# Reading a minibinder's interface with a class 2 adenylate cyclase

The target, a class 2 adenylate cyclase from Bacillota or one domain of it: MREKEVKVLNIDKDEIEKKLIEIGALLVKDEDQVNYRFDTDDSILKKRHNGYLRIRITKNNLNGKVKSVMTFKKSINRDSLRVNEETETEVSDWESTAKILEILGYKQKRPGYKHRRSYFFEEIYFEIDTWDEATYSKPYLEIEISNDEDLEKAIALLNLDRSQVTTKSIDDLRKD

The starting design, a 79-residue minibinder with three helices: SFKKILDKVKKKAKKVIKNSDDRKELEKAYKESDEGFRLAKANLKISEDNGEDELIEDFEKARDGFKELGEEVKKKLKQ

In silico complex, binder last:
């Protein structure tokens, strides 16, 4: 499955959420996530496959339910949009899954904790992400689209500054 | 819109209620109705807290629609 997105940095979380509510966007997700990444000591997934392996444990704050999903995320394109290909499956026991990966040589990295609120409006997802401070100290907005032309629509809907828009990953942003 | 989501869930659930005594399918239909109900409640609260009067009626209708659907499925499960 392919995902097309950008990040909008240096946002005011309350201001963005107020704008989304005012345009009539639908809250579709509110979740707390624990994100574990896995790779070999020599980073074979990053270097050879241009991707990363993740187990994400998600608590849905709207219903209290928890699920765990293992995802391999491969970077395809980072021009005007960040395009990723995702292969994923729900796992019933994430701890056993992580143990199997460790036996196979994929080491578990320190977790990242993220809160996500997702809004939906006219085929566009607007996701307000807040990580733990050690991972990334400022909230940002992700805009996820199916049609490339919807990026300009999203920018106009929220009156965003184009200089805030980036295709960089969190890993790239943490290097700065 | 929530109306589209409600209509889609309603269509699936009424088909299951009419054509099936399969407890597993009925439980799935109840789960979908309950999820819609909870989403509608959350968006209704947001609209009320922010004074978005135009959206309140739509979310109230969605909330009530999902609740009625869930009760209908639950009644079938007791049979």
């Amino acid at each position: 499955m392919r995902e097309k997105e950008v990040k909008v940095l240096n946002i005011d979380k309350d201001e963005i959420e107020k704008k989304l509510i005012e345009i009539g966007a639908l809250l579709v997700k509110d979740e707390d996530q624990v994100n574990y990444r896995f790779d070999t000591d020599d980073s074979i997934l990053k270097k050879r496959h241009n991707g990363y392996l993740r187990i994400r444990i998600t608590k849905n704050n709207l219903n209290g339910k928890v699920k765990s999903v293992m995802t391999f995320k491969k970077s395809i394109n980072r021009d005007s949009l960040r395009v990723n290909e995702e292969t994923e499956t729900e796992v019933s026991d994430w701890e056993s899954t992580a143990k199997i990966l460790e036996i196979l040589g994929y080491k578990q990295k320190r977790p990242g904790y993220k809160h996500r609120r997702s809004y939906f409006f006219e085929e566009i997802y607007f996701e307000i992400d807040t990580w733990d401070e050690a991972t990334y100290s400022k909230p940002y907005l992700e805009i996820e689209i199916s049609n490339d032309e919807d990026l300009e629509k999203a920018i106009a809907l929220l009156n965003l500054d184009r200089s805030q828009v980036t295709t960089k990953s969190i890993d790239d942003l943490r290097k700065d | 819109s929530f109306k589209k989501i409600l209509d889609k869930v309603k269509k699936k659930a009424k088909k299951v209620i009419k054509n099936s005594d399969d407890r597993k399918e009925l439980e799935k239909a109840y789960k979908e109705s309950d999820e819609g109900f909870r989403l509608a409640k959350a968006n209704l609260k947001i609209s009320e807290d922010n004074g978005e009067d135009e959206l309140i009626e739509d979310f109230e209708k969605a909330r009530d629609g999902f609740k009625e659907l869930g009760e209908e499925v639950k009644k079938k499960l007791k049979q």

The site centers on target residues L26, L27 and V28, a hydrophobic stretch of strand. It also takes in I21 on a helix, a loop containing G24 and A25, another containing L62 and N63, and K65 on a strand. The binder meets this surface mainly with its second helix.

All structures here are predictions, and every change in binding comes from a computer's assessment of them, with nothing measured. Each mutant is compared with the parent sequence, meaning the best design up to that point.

## Around target I21 and L26

What happens with F2M and I46Y together? Binder F2, in the first helix, rests on target L26, while I46, in the second, sits against target I21 and L27.

Result: The pair is computed to be unfavorable, and the parent sequence stays. The mutant has no reliable binding pose. Tyrosine may be too bulky for the space isoleucine fills, but the loss of the F2 ring could also be responsible.

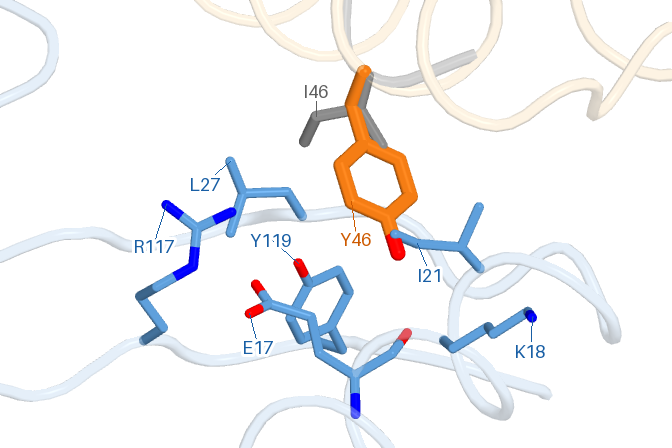
I46Y overlaid on the parent's pose, with the old side chain gray, the new one orange, and target E17, K18, I21, L27, R117 and Y119 blue. Here and below, any dashes link polar atoms that lie close in one sampled model; the discussion ignores those that don't recur across predictions.

What does E52V do? Binder E52 lies in a loop and only grazes target I21 and E22.

Result: The predicted effect is neutral, and the replacement is not kept. Valine settles against target I21, while binder L39 loses contact with target L62. The gain and loss may offset each other.

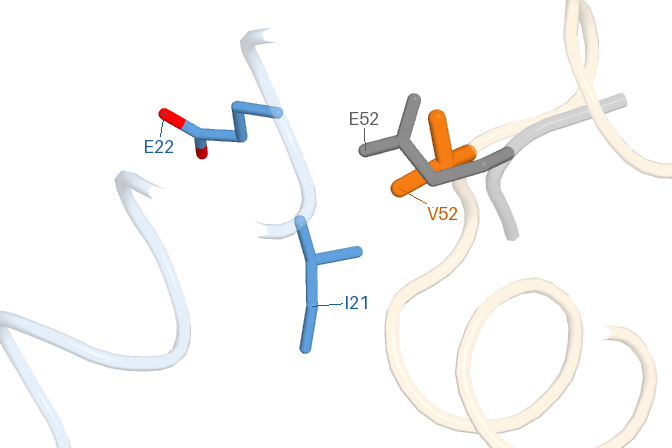
E52V beside target I21 and E22.

How does E52D fare alongside F59R? Binder E52 makes only its glancing contacts, whereas F59, in the third helix, lies against target L26.

Result: This mutant is predicted to stabilize the complex and becomes the parent sequence. D52 has no lasting target contact, and binder L39 leaves target L62, but R59 forms a hydrogen bond to the backbone of target G24. Arginine's long reach suits such a bond, a plausible source of the gain, although the two replacements are not separated here.

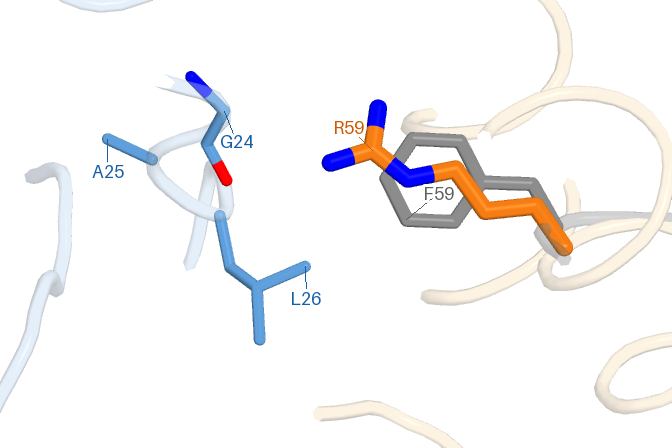
F59R with target G24, A25 and L26.

What about R59A, which shortens the binder side chain that bonds to target G24?

Result: Alanine is expected to hurt, so R59 stays. A59 makes no steady contact with the target. As the only replacement, it suggests that the arginine contributes, probably through its hydrogen bond.

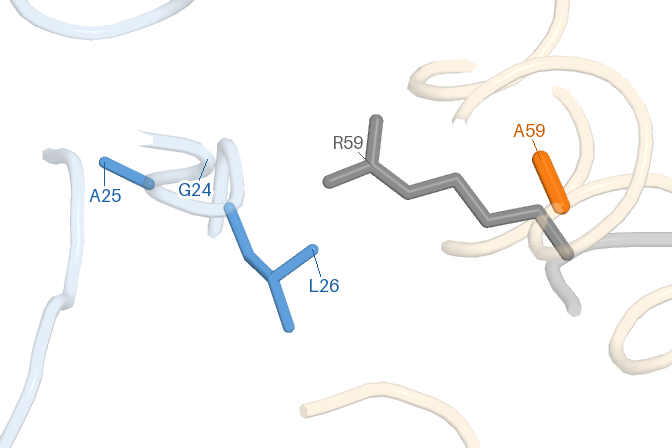
R59A with target G24, A25 and L26.

## Target V28 and the L62 loop

How do L39W and A42L affect the second helix's fit? Binder L39 leans on target V28, and A42 just brushes target L27 and L62.

Result: The predicted effect is negative, and neither is kept. L42 makes fuller contact with L27 and L62, and binder L55 meets target G24. However, W39 hardly reaches V28, and binder R38 loses target N63. The added bulk may shift the helix, trading old contacts for less useful ones.

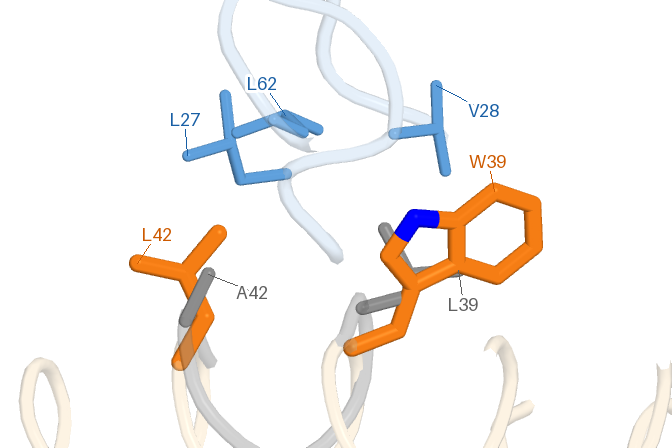
L39W and A42L near target L27, V28 and L62.

What follows from the charge reversal E35R? Binder E35, also in the second helix, lightly touches target N63 and K65.

Result: It is predicted to destabilize the complex, and E35 remains. R35 only skims target V28. A negative charge probably suits the neighborhood of target K65 better than a positive one, even without a steady salt bridge.

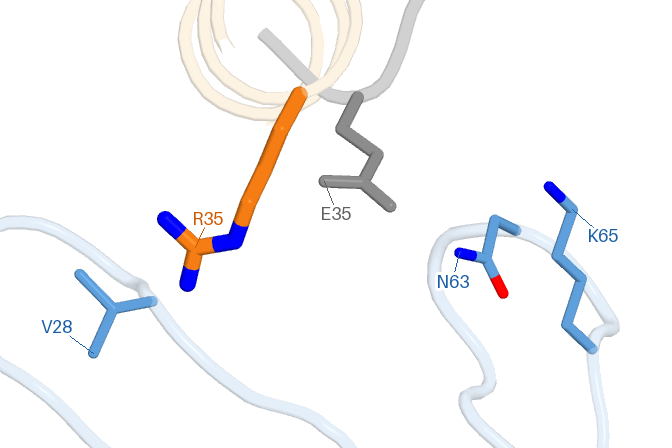
E35R near target V28, N63 and K65.

## The L27 strand and nearby I21

What does N43M change? Binder N43, in the second helix, nestles against target L26 and L27 and hydrogen bonds to the L27 backbone.

Result: The replacement is computed to be strongly unfavorable and is dropped. No dependable pose emerges. Methionine is hydrophobic like the surrounding leucines, but it lacks asparagine's amide, so the backbone bond is the likely loss.

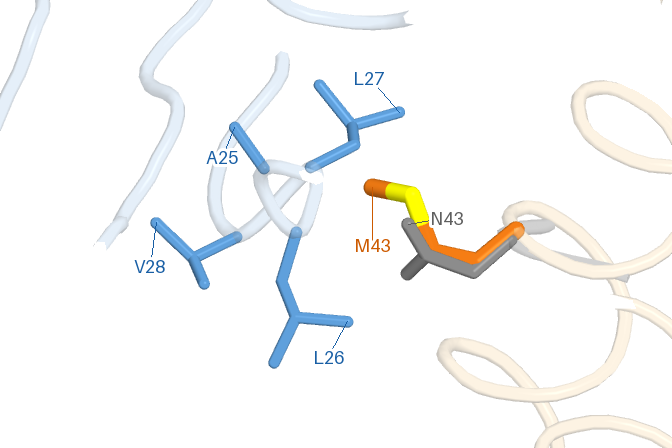
N43M overlaid on the parent's pose, with target A25, L26, L27 and V28.

What if A42W and N43Y put aromatic rings here? Binder A42 is in faint contact with target L27 and L62, next to N43 and its bond to L27.

Result: The pair is expected to hurt badly, leaving the parent sequence unchanged. The binder cannot be placed with confidence. Two large rings may crowd the strand as well as removing the amide.

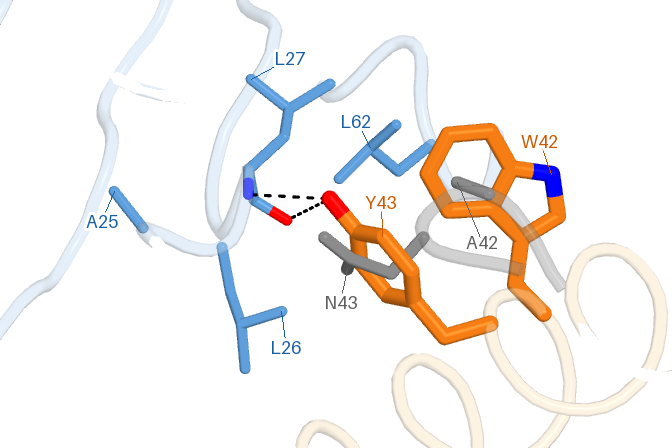
A42W and N43Y with target A25, L26, L27 and L62.

How does D52L fare in the binder's loop, where D52 has no steady partner on the target?

Result: The predicted effect is positive, and L52 joins the parent sequence. Leucine lies against target I21, probably extending the hydrophobic interface. Valine also reaches I21 without a net benefit, so leucine's extra length may matter, though the two are compared with different parents.

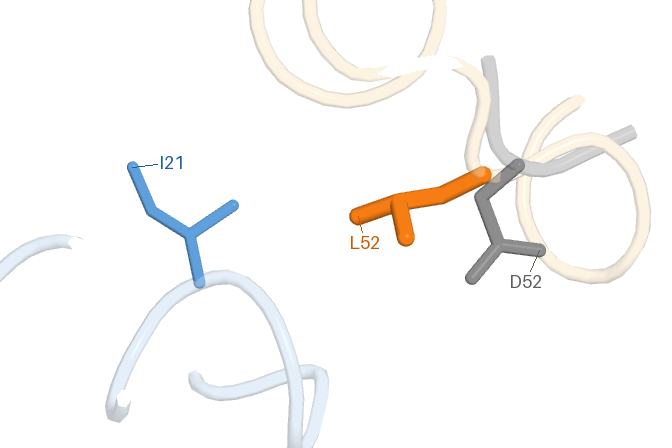
D52L beside target I21.

What comes of combining E35K and N43H? Binder E35 now brushes only target N63, while N43 retains its contacts with target L26 and L27.

Result: This mutant is predicted to destabilize the complex greatly and is set aside. Its pose is uncertain. Histidine can form hydrogen bonds, but its ring may not reproduce asparagine's geometry, and the charge reversal at binder position 35 could add to the cost.

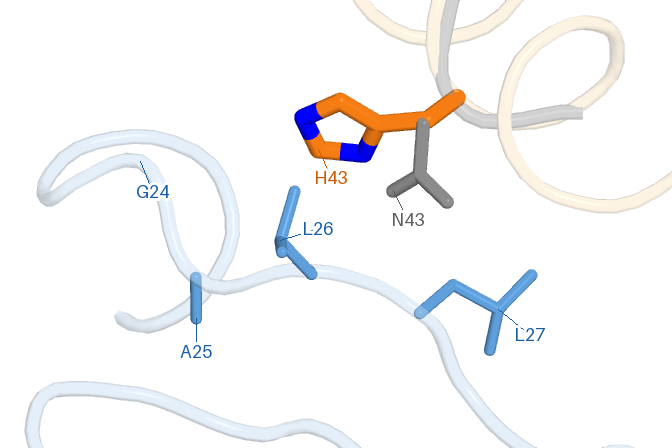
N43H overlaid on the parent's pose, with target G24, A25, L26 and L27.

And L39W with N43M? Binder L39 covers target V28, next to where N43 meets target L26 and L27.

Result: The predicted effect is strongly negative, and the parent sequence stands. There is no trustworthy pose to inspect. Given the earlier single replacement, N43M could account for the loss, leaving tryptophan's share unknown.

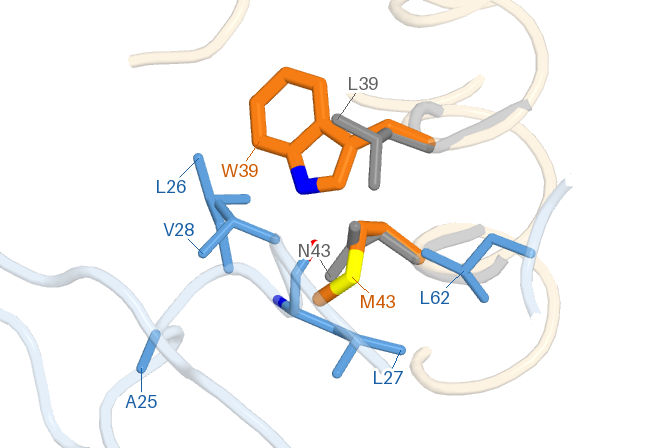
L39W and N43M overlaid on the parent's pose, with target A25, L26, L27, V28 and L62.

How does N43M alone behave with L52 in place? Binder N43 still contacts target L26 and bonds to the L27 backbone.

Result: Again it is computed to be highly unfavorable and is not kept. The pose remains unresolved, suggesting that the extra contact with target I21 cannot make up for the asparagine.

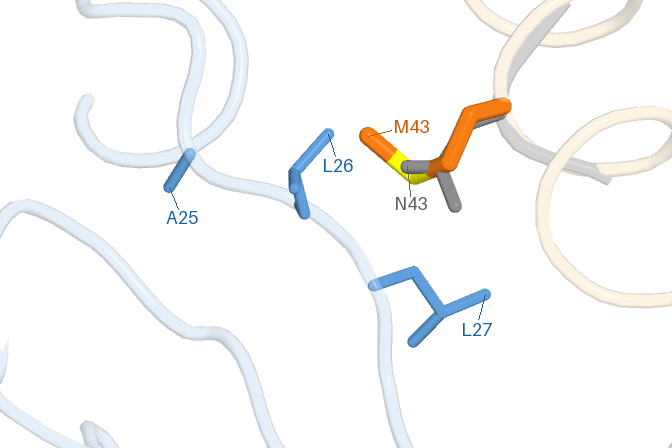
N43M overlaid on the parent's pose, with target A25, L26 and L27.

What about N43D? It changes the amide that binder N43 presents to target L26 and L27 into a carboxylate of similar shape.

Result: Aspartate is expected to hurt severely, so N43 stays. No convincing pose is found. Asparagine can donate a hydrogen bond and charged aspartate cannot, which suggests that the target backbone needs a donor here. Burying a charge among leucines may also be costly.

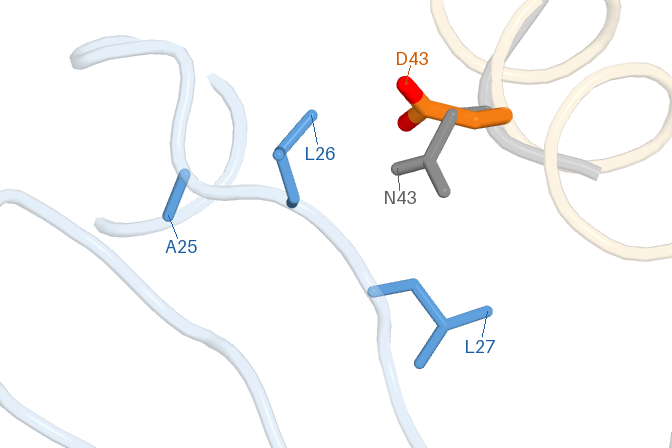
N43D overlaid on the parent's pose, with target A25, L26 and L27.

## The second helix against target V28, L62 and K65

What do R38Y and L39V do together? Binder R38 lies along target N63, and L39 rests on target V28.

Result: The pair is computed to be strongly favorable, and both enter the parent sequence. Y38 spans target L62 and N63, V39 keeps the V28 contact, and binder D34 gains a salt bridge to target K65. A flat ring beside a smaller hydrophobic residue may seat the helix better, but neither replacement can be credited alone.

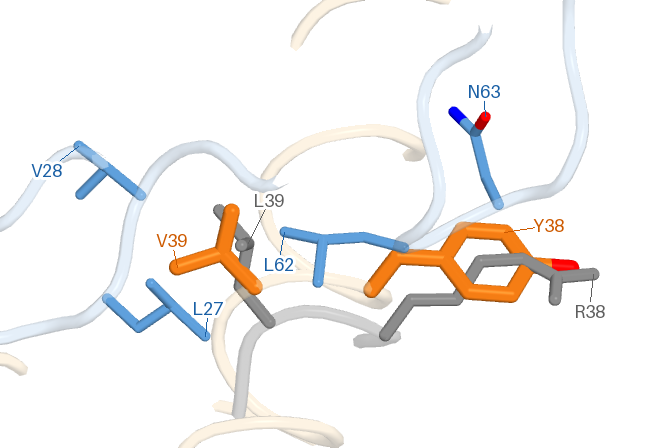
R38Y and L39V with target L27, V28, L62 and N63.

What is the effect of K31D? Binder K31, close to the like-charged target K65 in the starting design, now forms a salt bridge with target E90.

Result: Predicted binding is about the same, and K31 is retained. D31 gives up the bridge and only grazes K65. With both charges nearby on the target, the reversal may exchange one modest attraction for another.

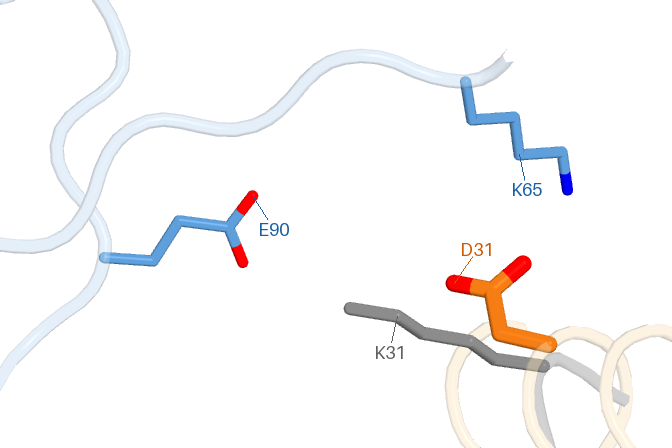
K31D near target K65 and E90.

How do I5V and V39F fare? Binder I5, in the first helix, just reaches target L26 and F120, while V39 sits on target V28.

Result: The mutant is predicted to destabilize the complex substantially and is discarded. V5 has no steady target contact, and F39 meets L62 instead of V28. Farther away, binder L52 loses target I21 and R59 loses its bond to target G24. The ring may lever the binder out of position, although I5V could contribute.

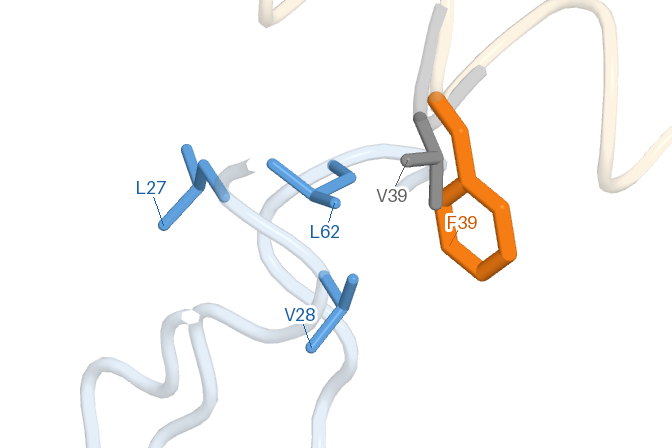
V39F with target L27, V28 and L62.

What happens with V39M and A42K? Binder V39 contacts target V28, and A42 now only skims target L62.

Result: The predicted effect is negative, so both are left out. M39 still meets V28, and K42 lies against target L27 and L62, so the contacts alone do not explain the loss. Crowding, or placing lysine's charge beside two leucines, might.

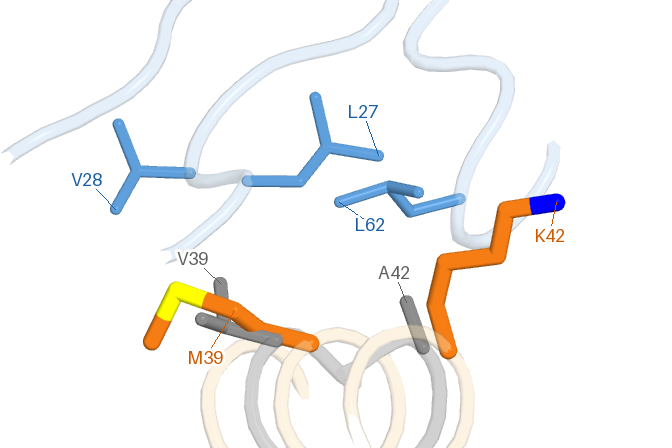
V39M and A42K with target L27, V28 and L62.

What does Y38W do to the binder's contact with target L62 and N63, both of which Y38 touches?

Result: It is computed to be roughly neutral, and tyrosine stays. W38 keeps N63 but loses L62, suggesting that the L62 contact is dispensable or that the larger ring compensates for it.

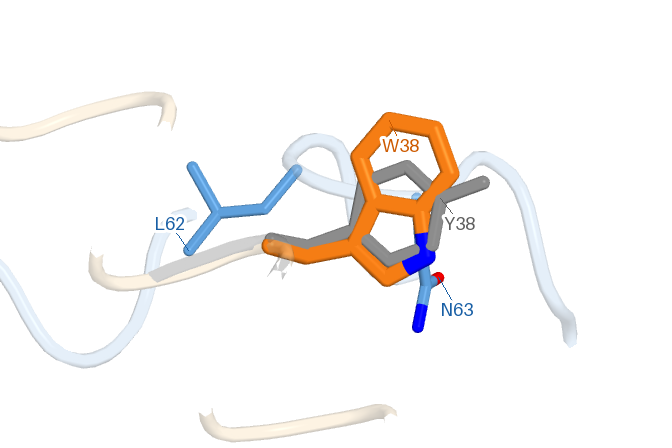
Y38W beside target L62 and N63.

## The whole interface

The best design overall is: SFKKILDKVKKKAKKVIKNSDDRKELEKAYKESDEGFYVAKANLKISEDNGLDELIEDREKARDGFKELGEEVKKKLKQ

It carries R38Y, L39V, E52L (by way of D52) and F59R. Together they are computed to be far more favorable than the starting design, and the interface is predicted with confidence.

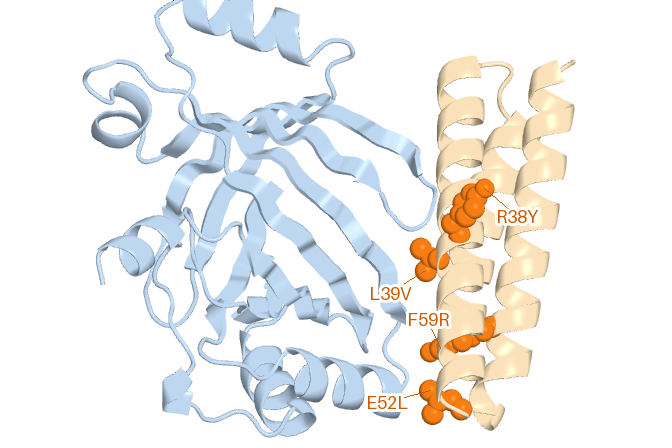
The final complex, with the target pale blue, the binder pale orange and side chains that differ from the start as orange spheres.

Above all, the predictions favor asparagine at binder position 43, where it bonds to the backbone of target L27. Every mutant that replaces it is expected to hurt greatly, even the one with similarly shaped aspartate.

Around that anchor, the favored design covers hydrophobic target residues: binder F2 meets L26, V39 meets V28, I46 meets I21 and L27, and N50 and L52 meet I21. An aromatic ring suits binder position 38, with tyrosine and tryptophan about equal. At the edges, the predictions favor binder R59 reaching the backbone of target G24, and acidic D34 and E35 toward target K65 and N63. Binder position 31 accepts either lysine or aspartate.

The predictions argue against a positive charge at binder position 35 and against trimming R59 to alanine. They also lean against extra bulk at positions 39, 42 and 46, though that evidence comes only from paired replacements. Along the second helix, they favor compact hydrophobic side chains that appear to leave N43 free to reach the strand.